# Editing an antibody Fv against YedF

## The starting design

The starting design was an antibody Fv modelled against YedF, a putative sulfur carrier protein from Salmonella typhi. Every structure and every effect on binding described here came from computation, not from experiment.

Target sequence: MKNIVPDYRLDMVGEPCPYPAVATLEAMPQLKKGEILEVVSDCPQSINNIPLDARNHGYTVLDIQQDGPTIRYLIQK

Starting design: VH: EVQLVQSGAEVKKPGSSVKVSCKASGYTFTDYDMHWVRQAPGQGLEWIGEIKVRVVATKYNQKFKDRATLTVDKSTSTAYMELSSLRSEDTAVYYCARSEEEDGVTWFDVWGQGTLVTVSS VL: DIQMTQSPSSVSASVGDRVTITCKASQSVGNHLAWYQQKPGKSPKLLIYKASTLYSGVPSRFSDSGSGTDFTLTISSLQPEDFATYFCQQDYGRPITFGGGTKVEIK

The two are predicted to dock like this:
Amino acid sequence: MKNIVPDYRLDMVGEPCPYPAVATLEAMPQLKKGEILEVVSDCPQSINNIPLDARNHGYTVLDIQQDGPTIRYLIQK
Amino acid sequence: EVQLVQSGAEVKKPGSSVKVSCKASGYTFTDYDMHWVRQAPGQGLEWIGEIKVRVVATKYNQKFKDRATLTVDKSTSTAYMELSSLRSEDTAVYYCARSEEEDGVTWFDVWGQGTLVTVSS
Amino acid sequence: DIQMTQSPSSVSASVGDRVTITCKASQSVGNHLAWYQQKPGKSPKLLIYKASTLYSGVPSRFSDSGSGTDFTLTISSLQPEDFATYFCQQDYGRPITFGGGTKVEIK
Repeated sequence: MKNIVPDYRLDMVGEPCPYPAVATLEAMPQLKKGEILEVVSDCPQSINNIPLDARNHGYTVLDIQQDGPTIRYLIQK
Repeated sequence: EVQLVQSGAEVKKPGSSVKVSCKASGYTFTDYDMHWVRQAPGQGLEWIGEIKVRVVATKYNQKFKDRATLTVDKSTSTAYMELSSLRSEDTAVYYCARSEEEDGVTWFDVWGQGTLVTVSS
Repeated sequence: DIQMTQSPSSVSASVGDRVTITCKASQSVGNHLAWYQQKPGKSPKLLIYKASTLYSGVPSRFSDSGSGTDFTLTISSLQPEDFATYFCQQDYGRPITFGGGTKVEIK
């Protein structure tokens, strides 16, 4: 278990797909190199969209944790 | 003219919460990020946190992360800072500050007038 | 956390004096340094950002020198409106931290 401390949090709970993925892609350019964005989503398709979009843009997916309907992503710029 | 206008002074009891507003005017609210900084009487400045206004992403000073909540209402160009579980050492003037960024360097070019929050029994 | 140490904590000076205020970071902050002026009962006002760039409308008697860990704010010829408290600020790391302040007082 890693104690990764994110730099910024993006709370997308209650937002329908694809908005969590869209917001993630808009947020990541605003981070500095090496900074970590925590994204929290409860839209089911985000488990597919957010990791794929991150990898396609050269970001690193450090962690994905699911707790019931809520999914937490750690994405590094 | 760029302005940040904050809500009025508050007197609160220990254990309660306060929500300070910061109304922006004279610029495109979503183009700049907002920070919150406090200053206890006779003391220096202490950073509470940042909200990236366009994307509503937040970062908190670890000291405040369990008690502070930063939000924005884009339709009214207003930022908010809520601090819960208040105690006497939270008595301070609370400022919102707009940040500029260039080449990865951030500074605060516009500050609100400050909101005094007094926590006493 | 990056600690910002200012000295002196206060200075007594006369109009026309050259005043220097130092700011030392506990680790290198590159050029991620800003200076603010604060008068009693007022919010801070930006003077200098990126360690050396004078903010628009700030008189040229204000300047900064230094980089990395050691920074100096200089007021080349103190004016009556310059009696205030001055703070440095780093944004290299988070949390953003400020120096403890230097009060410039009338002698």

H: and L: mark the binder's heavy and light chains, each numbered sequentially rather than by an antibody scheme. Residues without a prefix belong to the target.

CDR-H2 made most of the contacts. H:Glu50 hydrogen-bonded to Tyr8, H:Lys52 lay against Tyr8 and Gln30, and H:Val55 rested on the helical residues Glu26, Ala27 and Gln30. H:Thr58 paired backbone to backbone with Arg9, while H:Lys59 contacted Asp7 and Tyr8. The target's Lys32 bonded to the H:Gly104 backbone and sat near another positive charge, L:Arg94.

Each candidate was compared with the baseline, the best design up to that point.

## H:D33N, H:G104E and L:V29I

H:Asp33 only grazed Gln30, H:Gly104 held Lys32 through its backbone, and L:Val29 had no lasting target contact. Predicted binding improved, and this candidate became the baseline.

H:Asn33 hydrogen-bonded to Gln30, and H:Glu104 added packing against Lys32 while keeping the backbone bond. Either could have contributed: an amide can both donate and accept hydrogen bonds, and glutamate offers surface that glycine lacks.

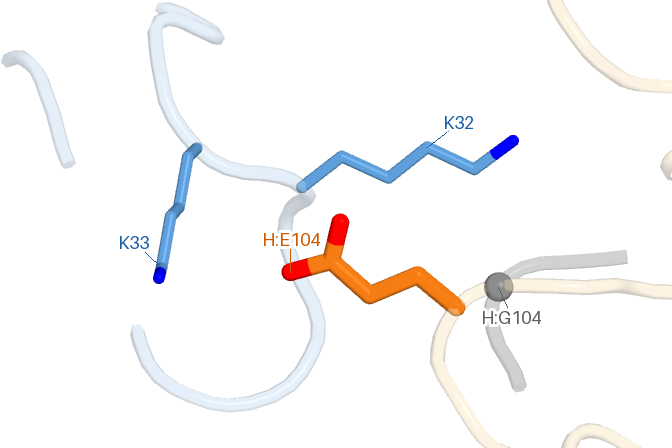
H:G104E is shown with the old side chain in gray, the new one in orange, and target residues Lys32 and Lys33 in blue. The close-ups each come from a single predicted structure, whose polar contacts are dashed; only those that persist from model to model count as bonds in the text.

## H:D103G and H:V105S

Neither H:Asp103 nor H:Val105, both in CDR-H3, touched the target consistently. Computed binding went down, so the baseline stood.

Both new residues brushed Lys32. Contacts also shifted in CDR-H2, where H:Lys52 lost its hold on Gln30 and H:Arg54 moved from Glu26 to Gln30. That rearrangement may have cost more than it returned.

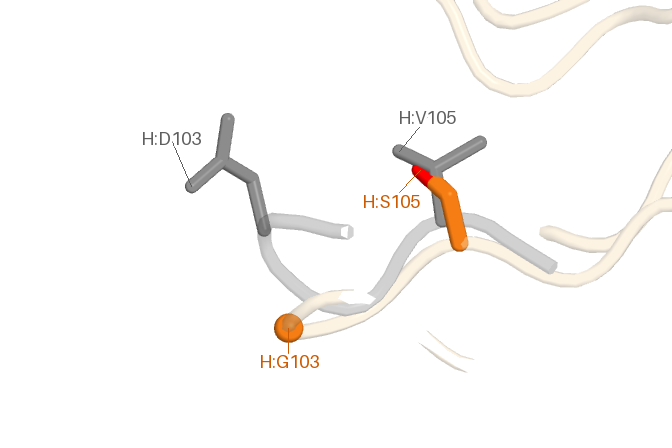
H:D103G and H:V105S are shown with the old binder laid onto the new pose.

## H:V55H and H:E104L

H:Val55 sat against Glu26 and Ala27, and H:Glu104 against Lys32. The pair was predicted to destabilize the complex severely and was dropped.

No reliable bound arrangement emerged. Histidine may have been too bulky so close to the helix, but its effect could not be separated from the leucine's.

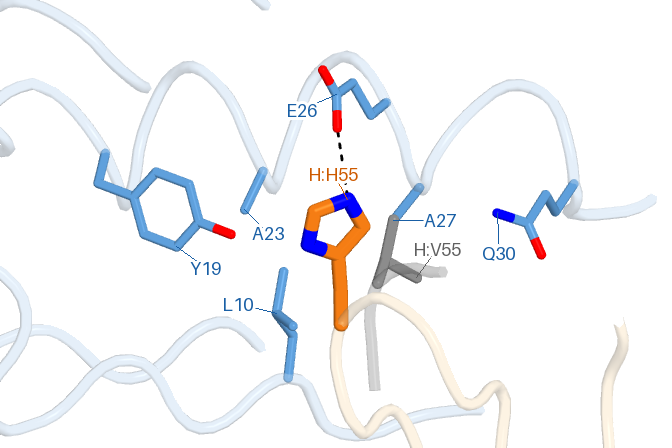
H:V55H is shown among target residues including Ala23, Glu26, Ala27 and Gln30.

## H:N33D, H:E100D and H:E104Y

H:Asn33 bonded to Gln30, H:Glu104 engaged Lys32, and H:Glu100 had no regular partner on the target. These edits were expected to hurt and were not kept.

H:Asp33 scarcely reached Gln30, and H:Tyr104 leaned on Lys32 without the backbone bond. The bond from H:Lys52 to the Gln30 backbone and the salt bridge from L:Asp91 to Lys32 also vanished. Losing these polar contacts together plausibly explained the decline.

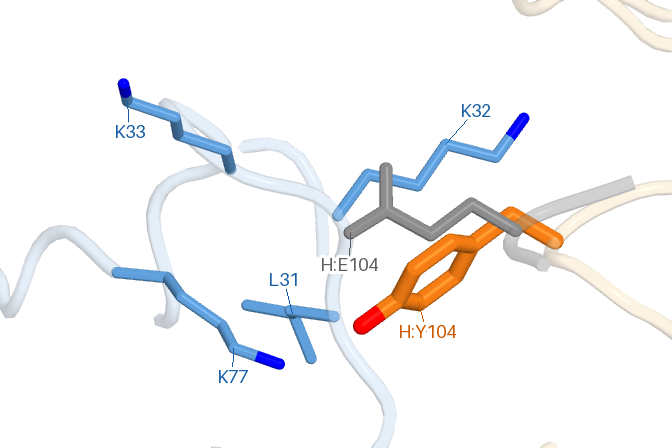
H:E104Y appears with target Leu31, Lys32, Lys33 and Lys77.

## H:R54S, H:E101Q and L:Y92K

H:Arg54 lay against Glu26, H:Glu101 made no persistent contact, and L:Tyr92 skimmed Lys32. Computed binding went up slightly, and all three edits were carried forward.

H:Ser54 hydrogen-bonded to Gln30 and H:Gln101 settled against it, while L:Lys92 had no stable contact. The small gain may have come from surrounding Gln30 with neutral polar groups.

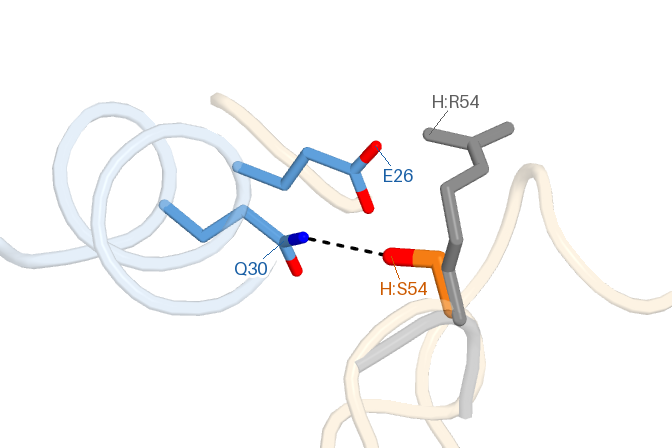
H:R54S is shown beside target Glu26 and Gln30.

## H:A57F, H:T58Y and H:Q101S

H:Ala57 lightly touched Tyr8 and Arg9, H:Thr58 paired with the Arg9 backbone, and H:Gln101 contacted Gln30. The candidate was predicted to be strongly deleterious, leaving the baseline in place.

Its position on the target was too uncertain for contacts to be read. Backbone pairing needs a close approach, which two adjacent aromatic rings might have obstructed; shortening H:Gln101 could also have mattered.

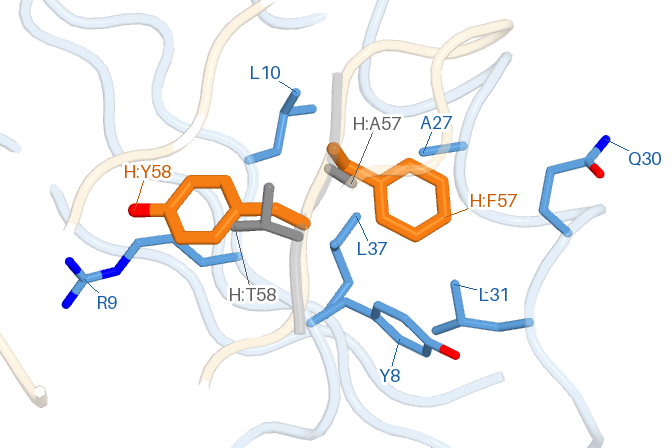
H:A57F and H:T58Y appear with target residues including Tyr8, Arg9 and Leu10.

## H:E50L, H:K52Q and H:E104Y

H:Glu50 bonded to Tyr8, H:Lys52 spanned Tyr8 and Gln30, and H:Glu104 held Lys32. Predicted binding was essentially unchanged, and the baseline was retained.

H:Leu50 still covered Tyr8 but lacked the hydrogen bond, and H:Tyr104 kept only the backbone bond to Lys32. H:Gln52 bonded to Gln30 and the Ala27 backbone, and H:Val55 reached Leu10 and Ala23. Meanwhile, the H:Ser54 bond to Gln30 and the L:Asp91 salt bridge disappeared. Gains and losses apparently cancelled.

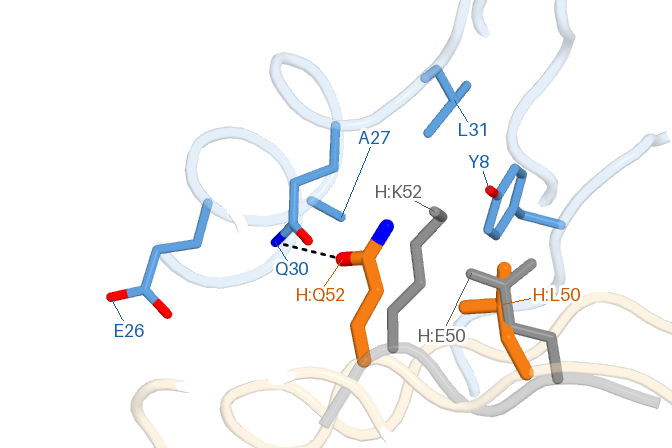
H:K52Q and H:E50L are shown with target residues including Tyr8, Ala27 and Gln30.

## H:D103G

H:Asp103 still had no lasting contact with the target. Alone, this edit was predicted to stabilize the complex, and it entered the baseline.

H:Gly103 merely grazed Lys32, but H:Glu102 now lay against Pro29 and Gln30, and H:Glu104 bonded to the Lys33 backbone. Glycine's flexibility probably let the loop settle closer. The earlier decline with this edit may therefore have reflected H:V105S or the different baseline.

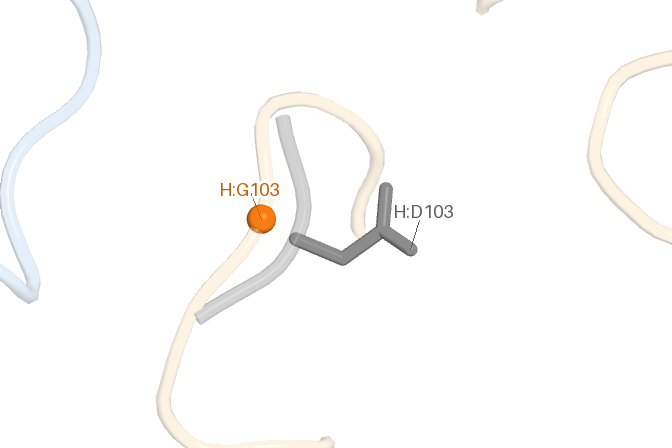
H:D103G is shown with no target residue near enough to be drawn.

## H:A57S, H:Q101T and H:E102L

H:Ala57 now rested on Leu10, H:Gln101 on Gln30, and H:Glu102 on Pro29 and Gln30. Computed binding fell sharply, and the edits were discarded.

The binder could not be placed with confidence, so contacts offered no explanation. A hydroxyl beside nonpolar Leu10, or a branched threonine in the loop, might have fitted poorly.

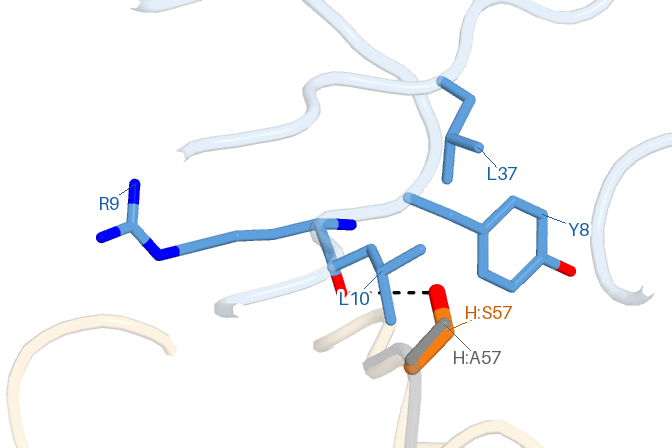
H:A57S appears with target Tyr8, Arg9, Leu10 and Leu37.

## H:K59F, H:E104D and L:R94M

H:Lys59 lay along Asp7 and Tyr8, forming a salt bridge with Asp7. H:Glu104 engaged Lys32 and Lys33, and L:Arg94 remained near Lys32. The combination was expected to help and became the baseline.

H:Phe59 covered Asp7 and Tyr8, whereas H:Asp104 only brushed Lys32 and L:Met94 only brushed Glu35. Aromatic packing and relief of charge repulsion could each have offset the lost polar contacts.

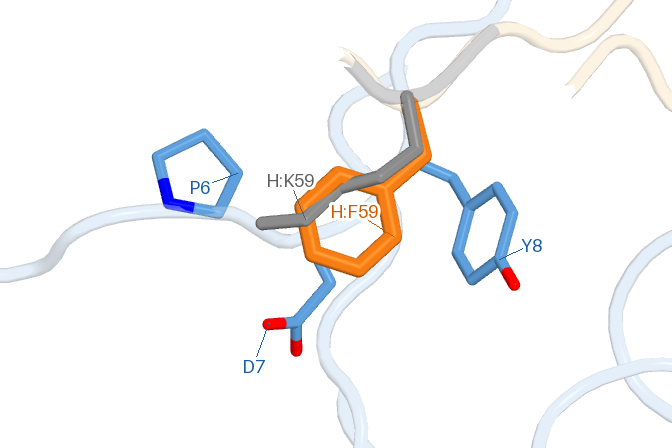
H:K59F is shown beside target Pro6, Asp7 and Tyr8.

## H:S54Y, H:F59N and H:T106Q

H:Ser54 hydrogen-bonded to Glu26 and Gln30, H:Phe59 covered Asp7 and Tyr8, and H:Thr106 bonded to Lys32. Predicted binding was reduced, so none of these edits was kept.

H:Tyr54 leaned on Glu26 without either bond, and H:Gln106 made only glancing contact with Tyr8 and Lys32. H:Asn59 kept its neighbours and bonded to the Asp7 backbone. The small hydroxyl side chains, the phenyl ring or both may have fitted better than their replacements.

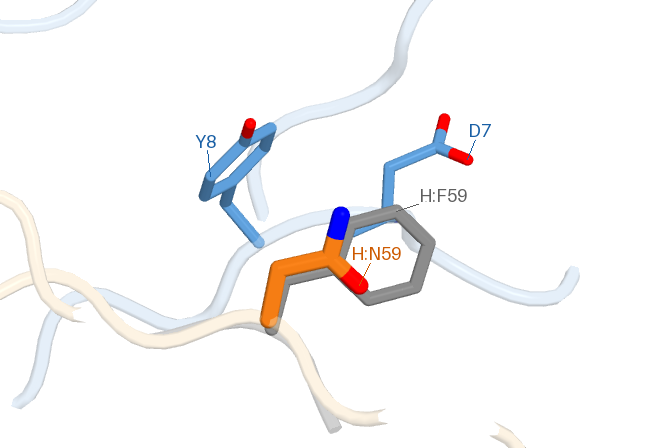
H:F59N appears beside target Asp7 and Tyr8.

## H:F59K, H:D104E and L:D91S

H:Phe59 rested on Asp7 and Tyr8, H:Asp104 grazed Lys32, and L:Asp91 held Lys32 by a backbone bond and a salt bridge. The edits were predicted to be slightly deleterious, and the baseline stood.

H:Lys59 formed a salt bridge with Glu35 and H:Glu104 recovered its contacts with Lys32 and Lys33, but L:Ser91 kept only the backbone bond. The gains seemingly fell just short of replacing the ring and the light-chain charge.

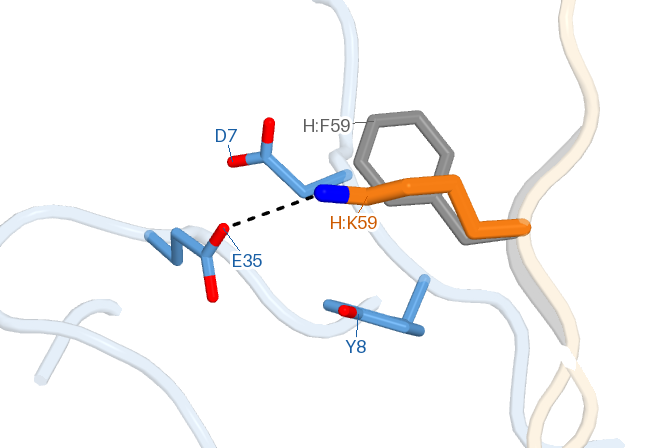
H:F59K is shown with target Asp7, Tyr8 and Glu35.

## H:K52M and H:E102Y

H:Lys52 lay against Tyr8 and Gln30 and bonded to the Gln30 backbone; H:Glu102 also contacted Gln30. Computed binding went up, and both edits were adopted.

H:Met52 gave up the hydrogen bond but added packing against Ala27, and H:Tyr102 covered Pro29 as well as Gln30. Better burial of these nonpolar helix side chains was a likely reason.

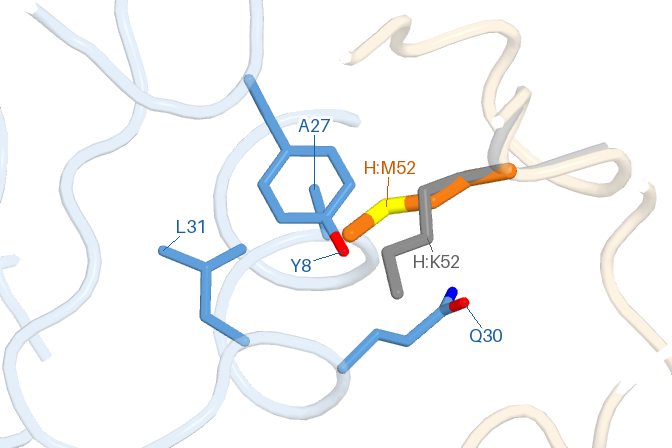
H:K52M appears with target Tyr8, Ala27, Gln30 and Leu31.

## H:N33D and H:M52K

H:Asn33 bonded to Gln30, and H:Met52 touched Tyr8, Ala27 and Gln30. Restoring the starting residues was predicted to be about neutral, and the baseline was unchanged.

H:Asp33 lost its bond to Gln30, while H:Lys52 regained one to that residue's backbone, perhaps in compensation. The result hinted that H:Tyr102 mattered more than H:Met52 in the preceding gain, without isolating it.

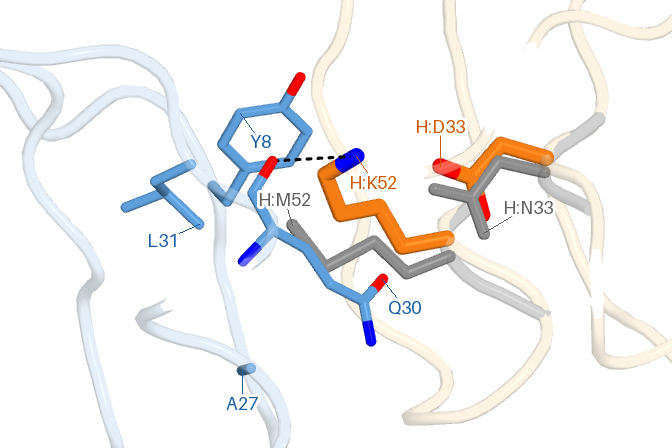
H:M52K and H:N33D are shown with target Tyr8, Ala27, Gln30 and Leu31.

## H:F59K, H:Q101E and L:Y55H

H:Phe59 contacted Asp7 and Tyr8, H:Gln101 contacted Gln30, and L:Tyr55 had no consistent partner. This candidate was expected to hurt binding and was set aside.

H:Lys59 kept the packing, bonded to Tyr8 and paired with Glu35. H:Glu101 stayed on Gln30, L:His55 remained unengaged, and the backbone bond to Lys32 passed from L:Asp91 to H:Asp104. These contacts did not readily explain the decline, though stripping water from two newly charged side chains could have been costly.

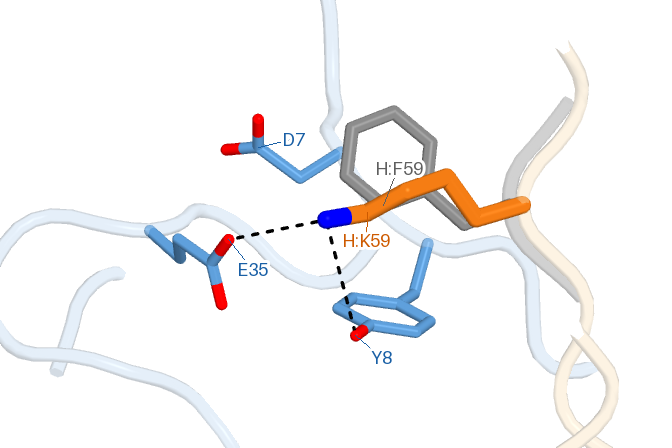
H:F59K appears beside target Asp7, Tyr8 and Glu35.

## The final design

The best design overall was the baseline reached with H:K52M and H:E102Y. It also carried H:D33N, H:R54S, H:K59F, H:E101Q, H:D103G, H:G104D, L:V29I, L:Y92K and L:R94M. Its interface was modelled with confidence, and its predicted binding was far better than that of the start.

Final design: VH: EVQLVQSGAEVKKPGSSVKVSCKASGYTFTDYNMHWVRQAPGQGLEWIGEIMVSVVATFYNQKFKDRATLTVDKSTSTAYMELSSLRSEDTAVYYCARSEQYGDVTWFDVWGQGTLVTVSS VL: DIQMTQSPSSVSASVGDRVTITCKASQSIGNHLAWYQQKPGKSPKLLIYKASTLYSGVPSRFSDSGSGTDFTLTISSLQPEDFATYFCQQDKGMPITFGGGTKVEIK

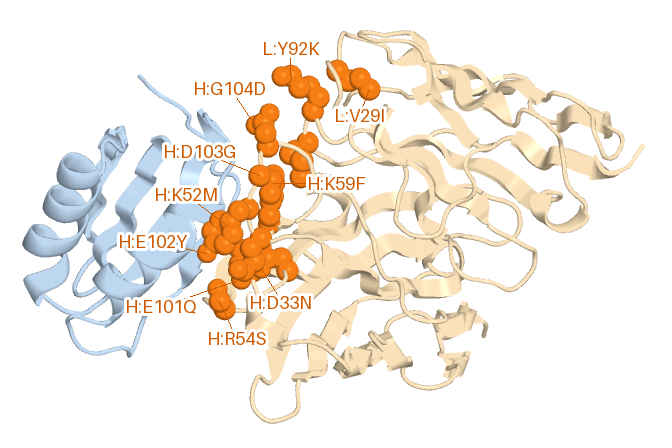
The whole final complex is shown with the target in pale blue, the binder in pale orange, and side chains that differ from the start as orange spheres.

## What this target wants from a binder

The predictions favored a close fit of CDR-H2 along Asp7 to Leu10: backbone pairing from H:Thr58, a small H:Ala57, and an aromatic H:Phe59. H:Glu50 bonded to Tyr8, although leucine was tolerated there in one combination.

On the helix, they favored neutral polar side chains around Gln30 (H:Asn33, H:Ser54 and H:Gln101), with packing from H:Val55, H:Tyr102 and H:Met52, where lysine or glutamine could also serve. H:Gly103, apparently valuable for flexibility, was the only substitution tested alone. Near Lys32, they favored the acidic L:Asp91, the hydroxyl of H:Thr106 and an uncharged L:Met94.

The largest predicted losses came from combinations that altered H:Val55 or H:Ala57. Other edits always accompanied those changes, but the predictions argued against adding bulk or polarity at these two positions, and against shortening H:Gln101.